# Mutating a minibinder against an Ig-like domain-containing protein

The binder covers a surface of strands and loops on an Ig-like domain-containing protein from Streptosporangiales. Across this surface runs a segment rich in isoleucine and methionine, which begins as a loop and continues as a strand. Tryptophan, valine and glutamate side chains lie nearby.

Target sequence: MTATLLAGCLVLATSCGGAAPAERASTVPAKPPAVAEPVTTTPTTSPKKGPEPVKPTGNAINVHKVRWTKAKAVSKRKVQLTWWSGVAPCTVLDRVKVKETAKLVTVTLYEGTAPKARNVSCIMIAIEKTTTITLKKPLGKRKVVDGAR

Starting sequence of the 94-residue minibinder: GASWRVEVFYVESEADLERFLDARESVPVSSRPSYNRGSIDFPPPDASRAEVRAILLAEFEKFGGKIKIAFPYKDGNGSFPAENFNNAAEFSRQ

In silico complex, binder last:
Amino acid sequence: MTATLLAGCLVLATSCGGAAPAERASTVPAKPPAVAEPVTTTPTTSPKKGPEPVKPTGNAINVHKVRWTKAKAVSKRKVQLTWWSGVAPCTVLDRVKVKETAKLVTVTLYEGTAPKARNVSCIMIAIEKTTTITLKKPLGKRKVVDGAR
Amino acid sequence: GASWRVEVFYVESEADLERFLDARESVPVSSRPSYNRGSIDFPPPDASRAEVRAILLAEFEKFGGKIKIAFPYKDGNGSFPAENFNNAAEFSRQ
């Protein structure tokens, strides 16, 4: 007459038997856990100061000419233009027109709004941008002049 | 007549940013620009100093510690131009 009948069977701790760690979810981070790369901060230098280099997009709307403030030869056939611009996507470089003659290189910058920004307001700040053009002939002694009035 | 004006702030330091914030706070909220297009990064006219500072400091650092801020505001009951103020560079080249 011993009443020890039921104690032994509650080992259900298995219900999870889910040997199905189908938690493939545990699969790596196919998804970029914001983490993986947080230390993308570049090497050890202080924030880079200076104008932002940009390339023409070719698809801006409401395009207009803009004056540049500086032209610098960076190689025999490459000239870097610097100008005050606005922030993307409200202000983007559309294209650069270059006309070369024997004595002059005329550079005209065209800016506009990216199509995706048609209904976007951007912060009212101006930033310096640069763009680099490649000439058909070496710059030589030719002057670089602005084609924007 | 001048029903509105633009002040341009050349910002090369956090102290320059604070000078802009001081000037903004000296202008009544009703005279500050209201951008209705839902830019997620542009503060509303009644944004706190701290909110505006945080947004502008982020842009300042993003662009290498040298920006200009165009601050259009109304004179009393004046009105802003019909066009959008999307190109601060137009104001800063003057």

The structures and binding effects described here all come from computational prediction, and none is an experimental measurement.

In the starting complex, binder residues K68 and A70, in strand 2, form backbone hydrogen bonds with the target's A126 and M124. The binder's helix 2 lies against target residues I123, I125 and I127, while helix 3 meets the target's M124, I125 and S85. Each variant is compared with the parent sequence, meaning the best design at that point.

## G38→P

Replacing the binder's G38 with proline is predicted to strengthen binding. The glycine sits in a loop and has no consistent contact with the target. In the variant, the backbone of P38 forms a hydrogen bond with the backbone of target S121, and nearby binder residue I40 comes to rest against target C122.

Glycine allows many backbone conformations, whereas proline allows few. A reasonable inference is that proline holds this loop in a shape that matches the target's loop. G38→P becomes part of the parent sequence.

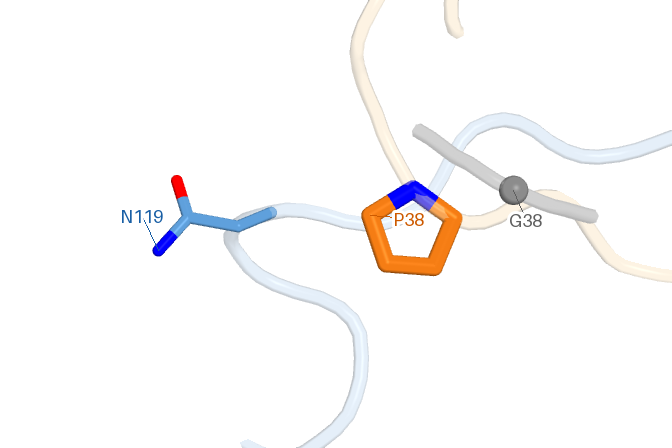
G38→P near target N119, with the old binder laid onto the new pose, the old side chain in gray, the new one in orange and the target in blue. In every panel, a dashed line is a polar contact in that particular model; the discussion ignores those that don't recur across predictions.

## K68→L and A89→P

With K68→L and A89→P together, predicted affinity is much lower. In the parent, K68 of strand 2 lies against target W84 and A126 and pairs with the backbone of A126, while A89 of helix 3 touches target S85. The variant cannot be placed reliably on the target, so its contacts are unknown.

Leucine lacks the reach and charge of lysine, and proline can distort a helix because it has no amide hydrogen to donate. Either change could be responsible, and neither is kept.

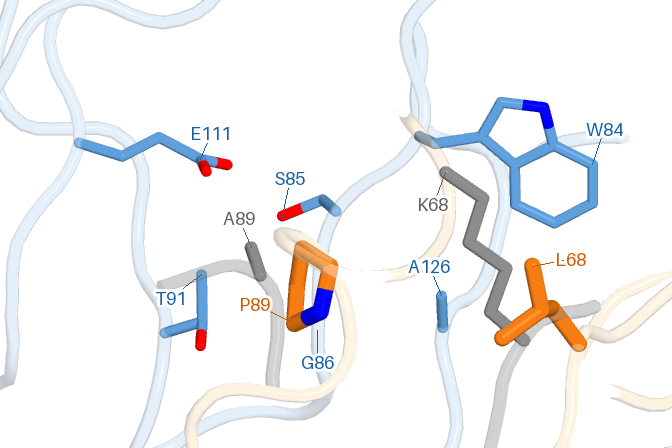
K68→L and A89→P, shown with target residues W84, S85, G86, T91, E111 and A126.

## F63→I and A70→L

Combining F63→I with A70→L leaves predicted affinity about the same. The binder's F63, in helix 2, spans target V87, I125 and I127, but isoleucine reaches only I127. In strand 2, L70 keeps the packing and backbone hydrogen bond that alanine makes with target M124, and extends to I125 and A126. Binder R37 also gains a hydrogen bond to the backbone of target R118.

Nonpolar contact shrinks at one position and grows at the other, so the unchanged result may conceal opposing effects. The parent sequence is retained.

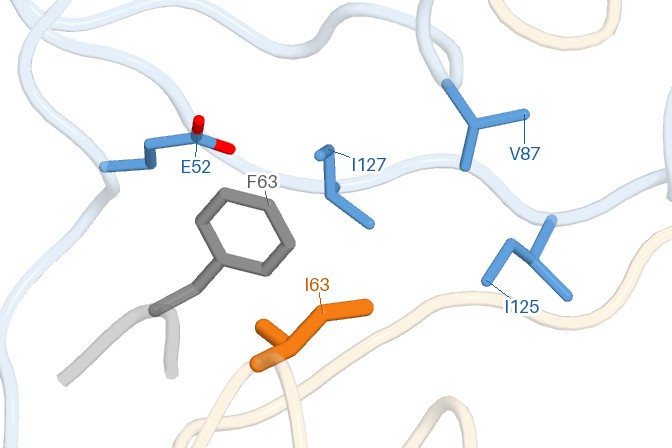
F63→I beside target residues E52, V87, I125 and I127.

## F63→G

The F63→G variant is expected to be a weaker binder. Without the ring that covers target V87, I125 and I127, position 63 only grazes the target's P51, I127 and E128. Binder L56 picks up a contact with target I125, but binder I40 loses its contact with target C122.

Removing the ring probably leaves a hydrophobic patch poorly covered, and glycine may also make helix 2 less stable. The parent keeps F63.

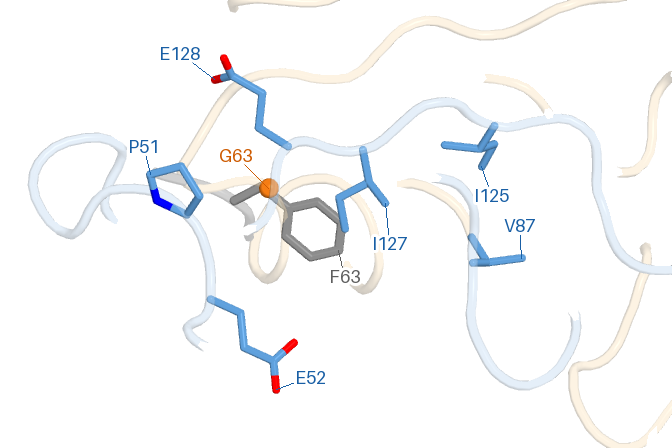
F63→G with target residues P51, E52, V87, I125, I127 and E128.

## Y35→R and I67→K

Together, Y35→R and I67→K are predicted to diminish binding. The binder's loop residue Y35 rests on target S121, whereas arginine finds no lasting partner. I67, in strand 2, lightly touches target W84, I125, A126 and I127, and lysine keeps these marginal contacts except for I125.

The binder also shifts on the target. Its E59 moves from target I125 to I123, its F60 meets I125, its G65 forms a backbone hydrogen bond with target G50, and its F85 leaves target M124. A charge at position 67 may disturb the seating of strand 2, although this pair does not separate the two effects. Both mutations are set aside.

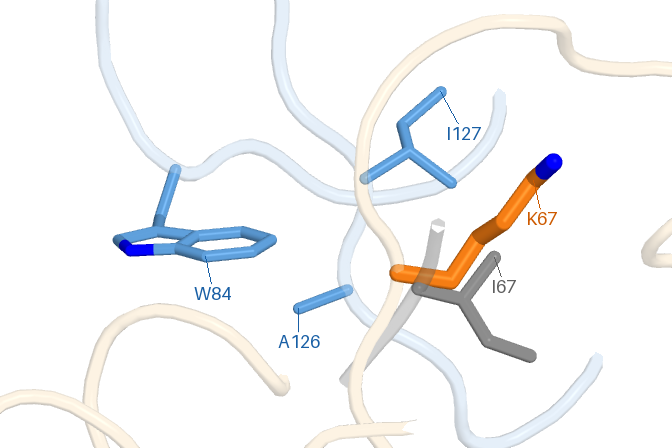
I67→K near target W84, A126 and I127, with the old binder superimposed on the new pose.

## E51→I and N86→M

Predicted affinity is lower for the variant carrying E51→I and N86→M. In helix 2, E51 has no regular target contact, while isoleucine reaches target V39. The binder's loop residue N86 brushes target C90, V120, S121 and M124, but methionine brushes only M124. The contact between binder I40 and target C122 also disappears.

Both mutations exchange a polar side chain for a hydrophobic one, so added hydrophobicity is not sufficient in itself. Asparagine may fit better beside the target's loops, but the loss cannot be assigned to either position. The parent is unchanged.

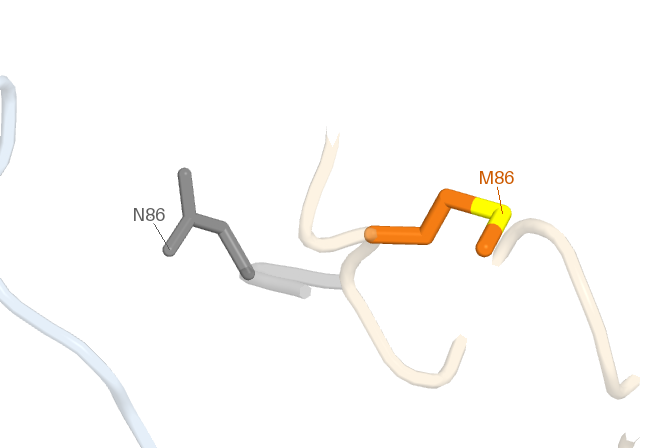
N86→M, with the old binder laid onto the new pose and no target residue near enough to be drawn.

## G64→P and R93→F

The pair G64→P and R93→F is predicted to weaken binding greatly. Both positions are in binder loops. In the parent, G64 lies just within reach of target K48 and K49, and R93 rests against target V66 while forming a salt bridge with target E111. No dependable bound arrangement emerges for the variant.

Phenylalanine cannot form that salt bridge, and proline may forbid a turn that glycine permits just after helix 2. Both explanations are plausible, and neither mutation is carried forward.

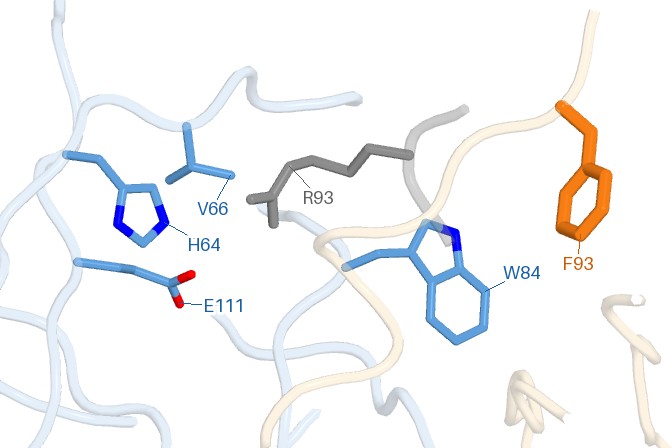
R93→F among target H64, V66, W84 and E111, with the variant laid onto the earlier design's pose.

## A70→E

On its own, A70→E makes predicted affinity much lower. Alanine in this strand 2 position sits against target M124 and shares a backbone hydrogen bond with it. With glutamate, the binder's position on the target becomes too uncertain to describe.

The likely difficulty is the cost of removing water from a carboxylate beside a nonpolar methionine, just where the two backbones meet. Size alone is a poorer explanation, since leucine is accommodated here in the variant with F63→I. The parent keeps A70.

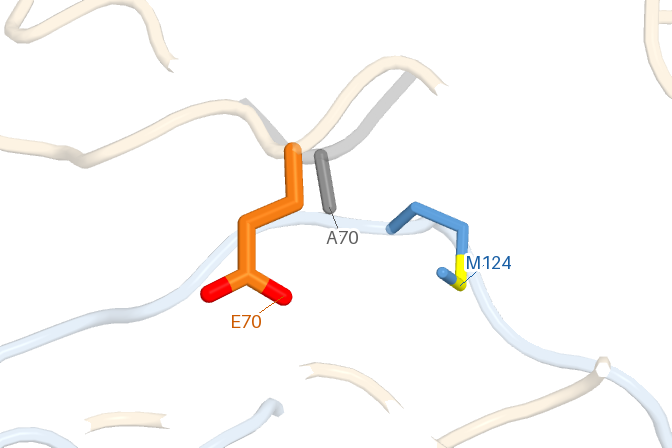
A70→E next to target M124.

## F63→I

With F63→I alone, the design is expected to be a much weaker binder. Isoleucine again touches target I127 and gives up V87 and I125. In addition, binder K66 loses its packing against target W84.

Isoleucine is hydrophobic, but its branched shape may be a poor substitute for a flat ring. The contacts do not explain why it fares worse than glycine. Because the same mutation is roughly neutral alongside A70→L in the same parent, that leucine appears to compensate for it. The parent again stays as it is.

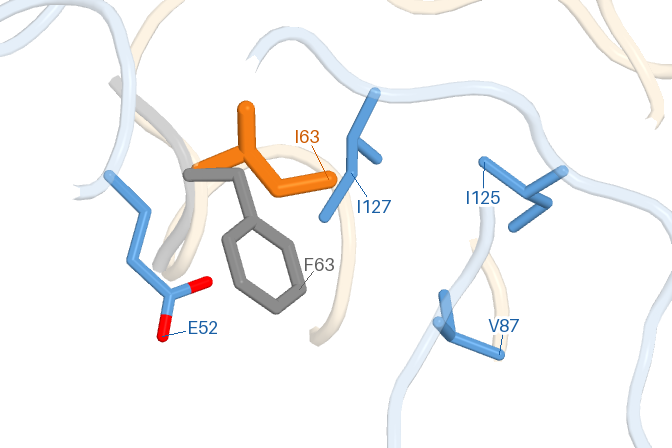
The single mutation F63→I with target E52, V87, I125 and I127.

## Y10→R and F63→Y

Introducing Y10→R and F63→Y is predicted to boost binding. Position 10, in the binder's strand 1, makes no persistent target contact as either residue. Y63 covers target V87, I125 and I127 just as phenylalanine does, while binder K68 loses its packing against target A126.

These contacts do not account for the gain. Tyrosine preserves the ring and adds a hydroxyl that may suit the polar edge of the patch, while arginine could act through the binder's own fold or charge. Neither can be credited separately, and both enter the parent sequence.

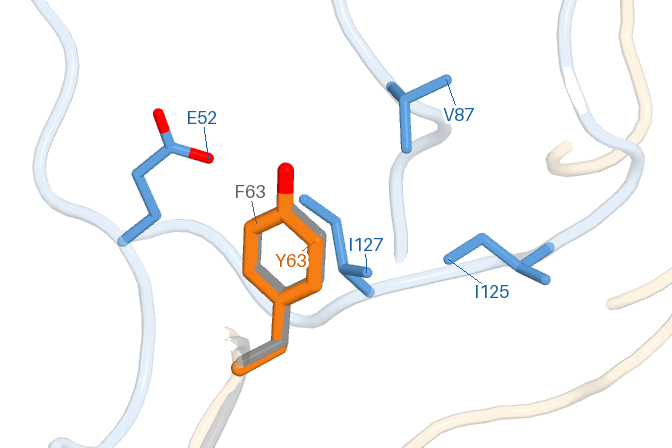
F63→Y near target E52, V87, I125 and I127, with the old binder overlaid on the new pose.

## L56→Y

Predicted affinity is higher with L56→Y. From helix 2, leucine contacts target I123, whereas tyrosine lies across both I123 and I125.

The longer, flatter side chain probably covers more of this isoleucine ridge and shields it from water. L56→Y is carried forward, joining Y10→R, G38→P and F63→Y in the parent sequence.

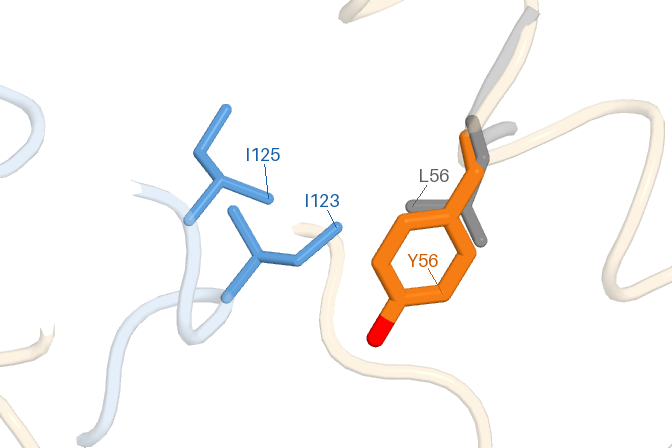
L56→Y beside target I123 and I125, with the old binder laid onto the new pose.

## I67→P

The mutation I67→P is predicted to weaken binding. Direct contact is slight in both designs: isoleucine skims target I125, A126 and I127, and proline skims W84, A126 and I127. However, the binder shifts. Its K66 loses both the packing against target W84 and the salt bridge with target E128, and its E59 leaves target I125. A new backbone hydrogen bond joins binder G64 to target G50.

Proline fits poorly in a regular strand. As the variant containing I67→K also shifts, isoleucine may help to position its neighbors on the target. The parent keeps I67.

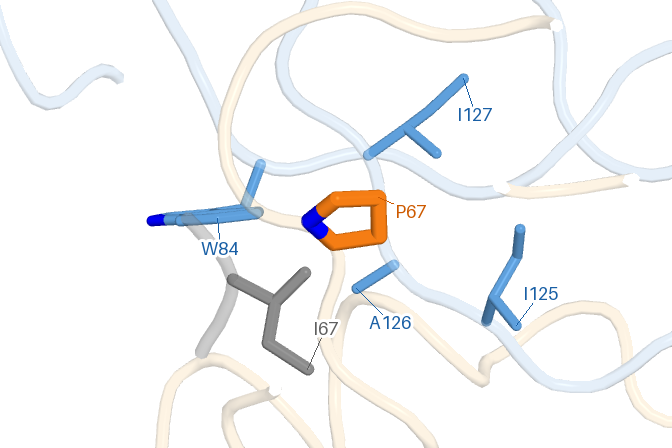
I67→P with target residues W84, I125, A126 and I127.

## Y35→Q

Y35→Q has little effect on predicted binding. Like tyrosine, glutamine in this binder loop lies against target S121, and it also forms a hydrogen bond with that serine.

An added hydrogen bond need not be a net gain, since both partners may give up similar bonds to water. The mutation is not adopted.

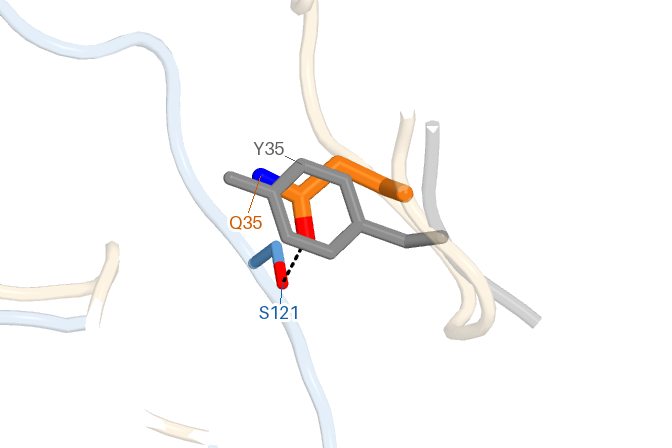
Y35→Q beside target S121.

## F85→L

The F85→L variant is expected to bind about as well as the parent. Both side chains reach from a binder loop to target M124, although the binder settles in a somewhat different position with leucine.

Methionine is flexible and can adapt to various nonpolar partners, which may explain why the ring is dispensable here. The parent retains F85.

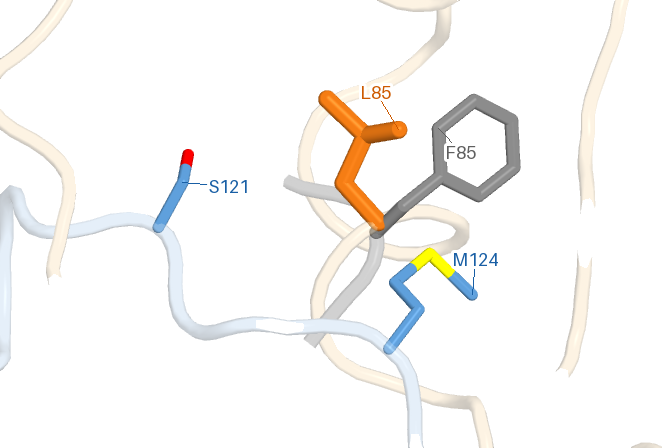
F85→L with target S121 and M124.

## D46→F

Predicted affinity is essentially unchanged by D46→F. Neither aspartate nor phenylalanine at this binder loop position makes a sustained contact with the target.

Even a large change in chemistry can pass with little effect, presumably because the side chain has no partner. D46 stays in the parent.

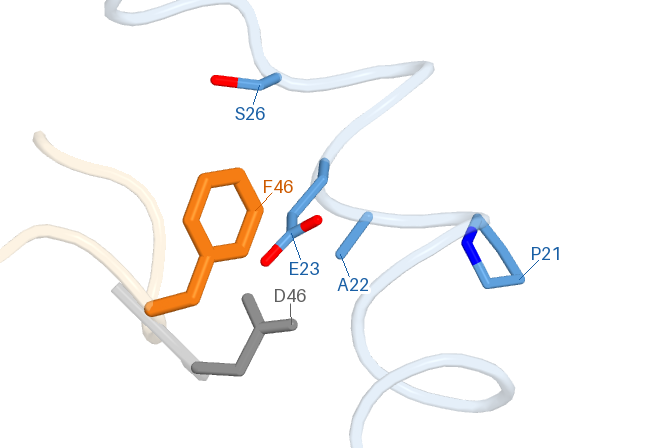
D46→F, shown with target residues P21, A22, E23 and S26.

## Y63→H

With Y63→H, predicted binding remains about level. The binder's tyrosine contacts target V87, I125 and I127, while histidine retains only I127.

Isoleucine has the same reduced contact, yet is predicted to be very costly on its own in an earlier parent. Contacts alone therefore do not explain position 63. A flat aromatic ring, shared by phenylalanine, tyrosine and histidine, may be what matters, though binder Y56 could also cushion the change by covering target I125. The parent keeps Y63.

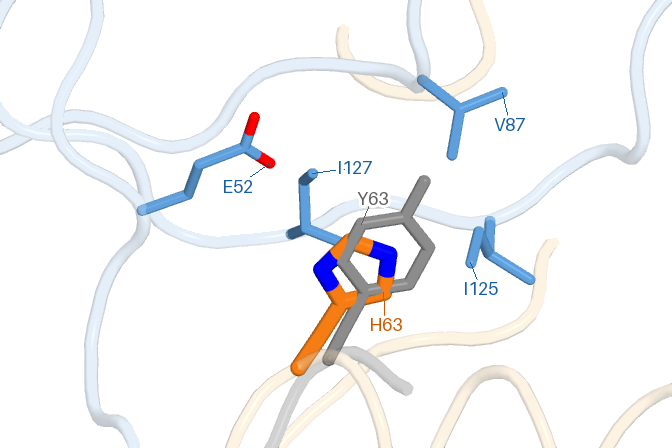
Y63→H near target E52, V87, I125 and I127.

## Y35→R and E59→A

The combination of Y35→R and E59→A makes no clear difference to predicted affinity. Arginine again gives up the contact between binder position 35 and target S121. In helix 2, E59 rests on target I125, whereas alanine only grazes I123 and I125. Binder F42 also loses contact with target I123.

These contacts appear to contribute little in this parent. The result also suggests, without proving, that I67→K is the more damaging member of the earlier pair with Y35→R. Neither mutation is kept.

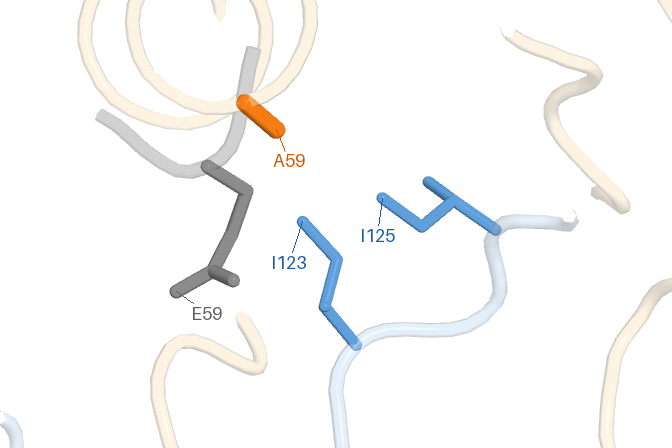
E59→A beside target I123 and I125.

## V11→I and Y35→F

A variant with V11→I and Y35→F is predicted to bind much like the parent. Position 11, in the binder's strand 1, has no stable target contact before or after. F35 lies against target S121 as tyrosine does.

Both changes are conservative, and the result is consistent with a minor role for the hydroxyl of Y35. The parent sequence stands.

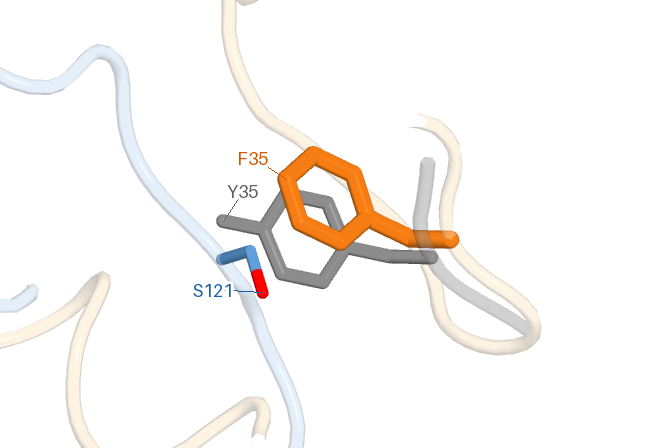
Y35→F next to target S121.

## The final design

The best design overall carries Y10→R, G38→P, L56→Y and F63→Y. Its predicted affinity is much higher than that of the starting design, and its interface is modelled with confidence.

Final sequence: GASWRVEVFRVESEADLERFLDARESVPVSSRPSYNRPSIDFPPPDASRAEVRAIYLAEFEKYGGKIKIAFPYKDGNGSFPAENFNNAAEFSRQ

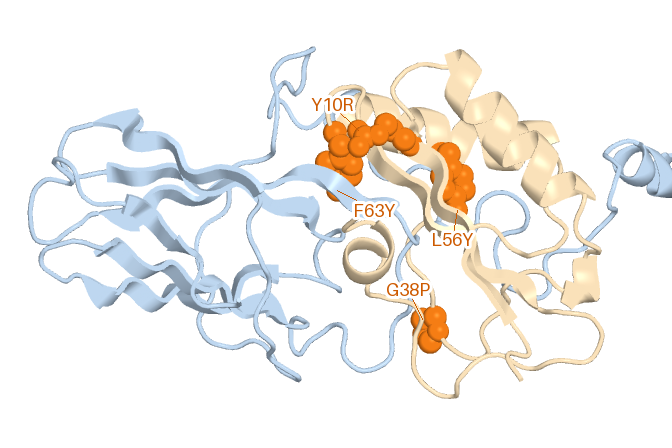
The whole final complex, with the target in pale blue, the binder in pale orange and the side chains that differ from the start as orange spheres.

## What this target wants from a binder

The predictions favor a binder that pairs with the target's backbone between S121 and A126 and covers the adjacent nonpolar side chains. Binder P38 and I40 bond to the loop portion, and K68 and A70 continue the pairing. Proline is preferred to glycine at binder position 38. Position 70 suits an uncharged, nonpolar residue: alanine, or leucine in the one combination tested.

Over the target's I123, I125, I127 and V87, the predictions favor aromatic side chains on helix 2, with tyrosine at binder position 56 and a ring at 63. Either phenylalanine or leucine at binder position 85 serves against target M124. The favored design also keeps salt bridges from binder K66 and R93 to target E128 and E111, although their separate contributions are untested. Binder positions 35 and 46 appear tolerant of change.

The changes to avoid are glutamate at binder position 70, glycine or an uncompensated isoleucine at 63, and proline at 67. Lysine at 67 and proline at 64 or 89 also call for caution, though each lowers predicted affinity as part of a pair and is not tested alone.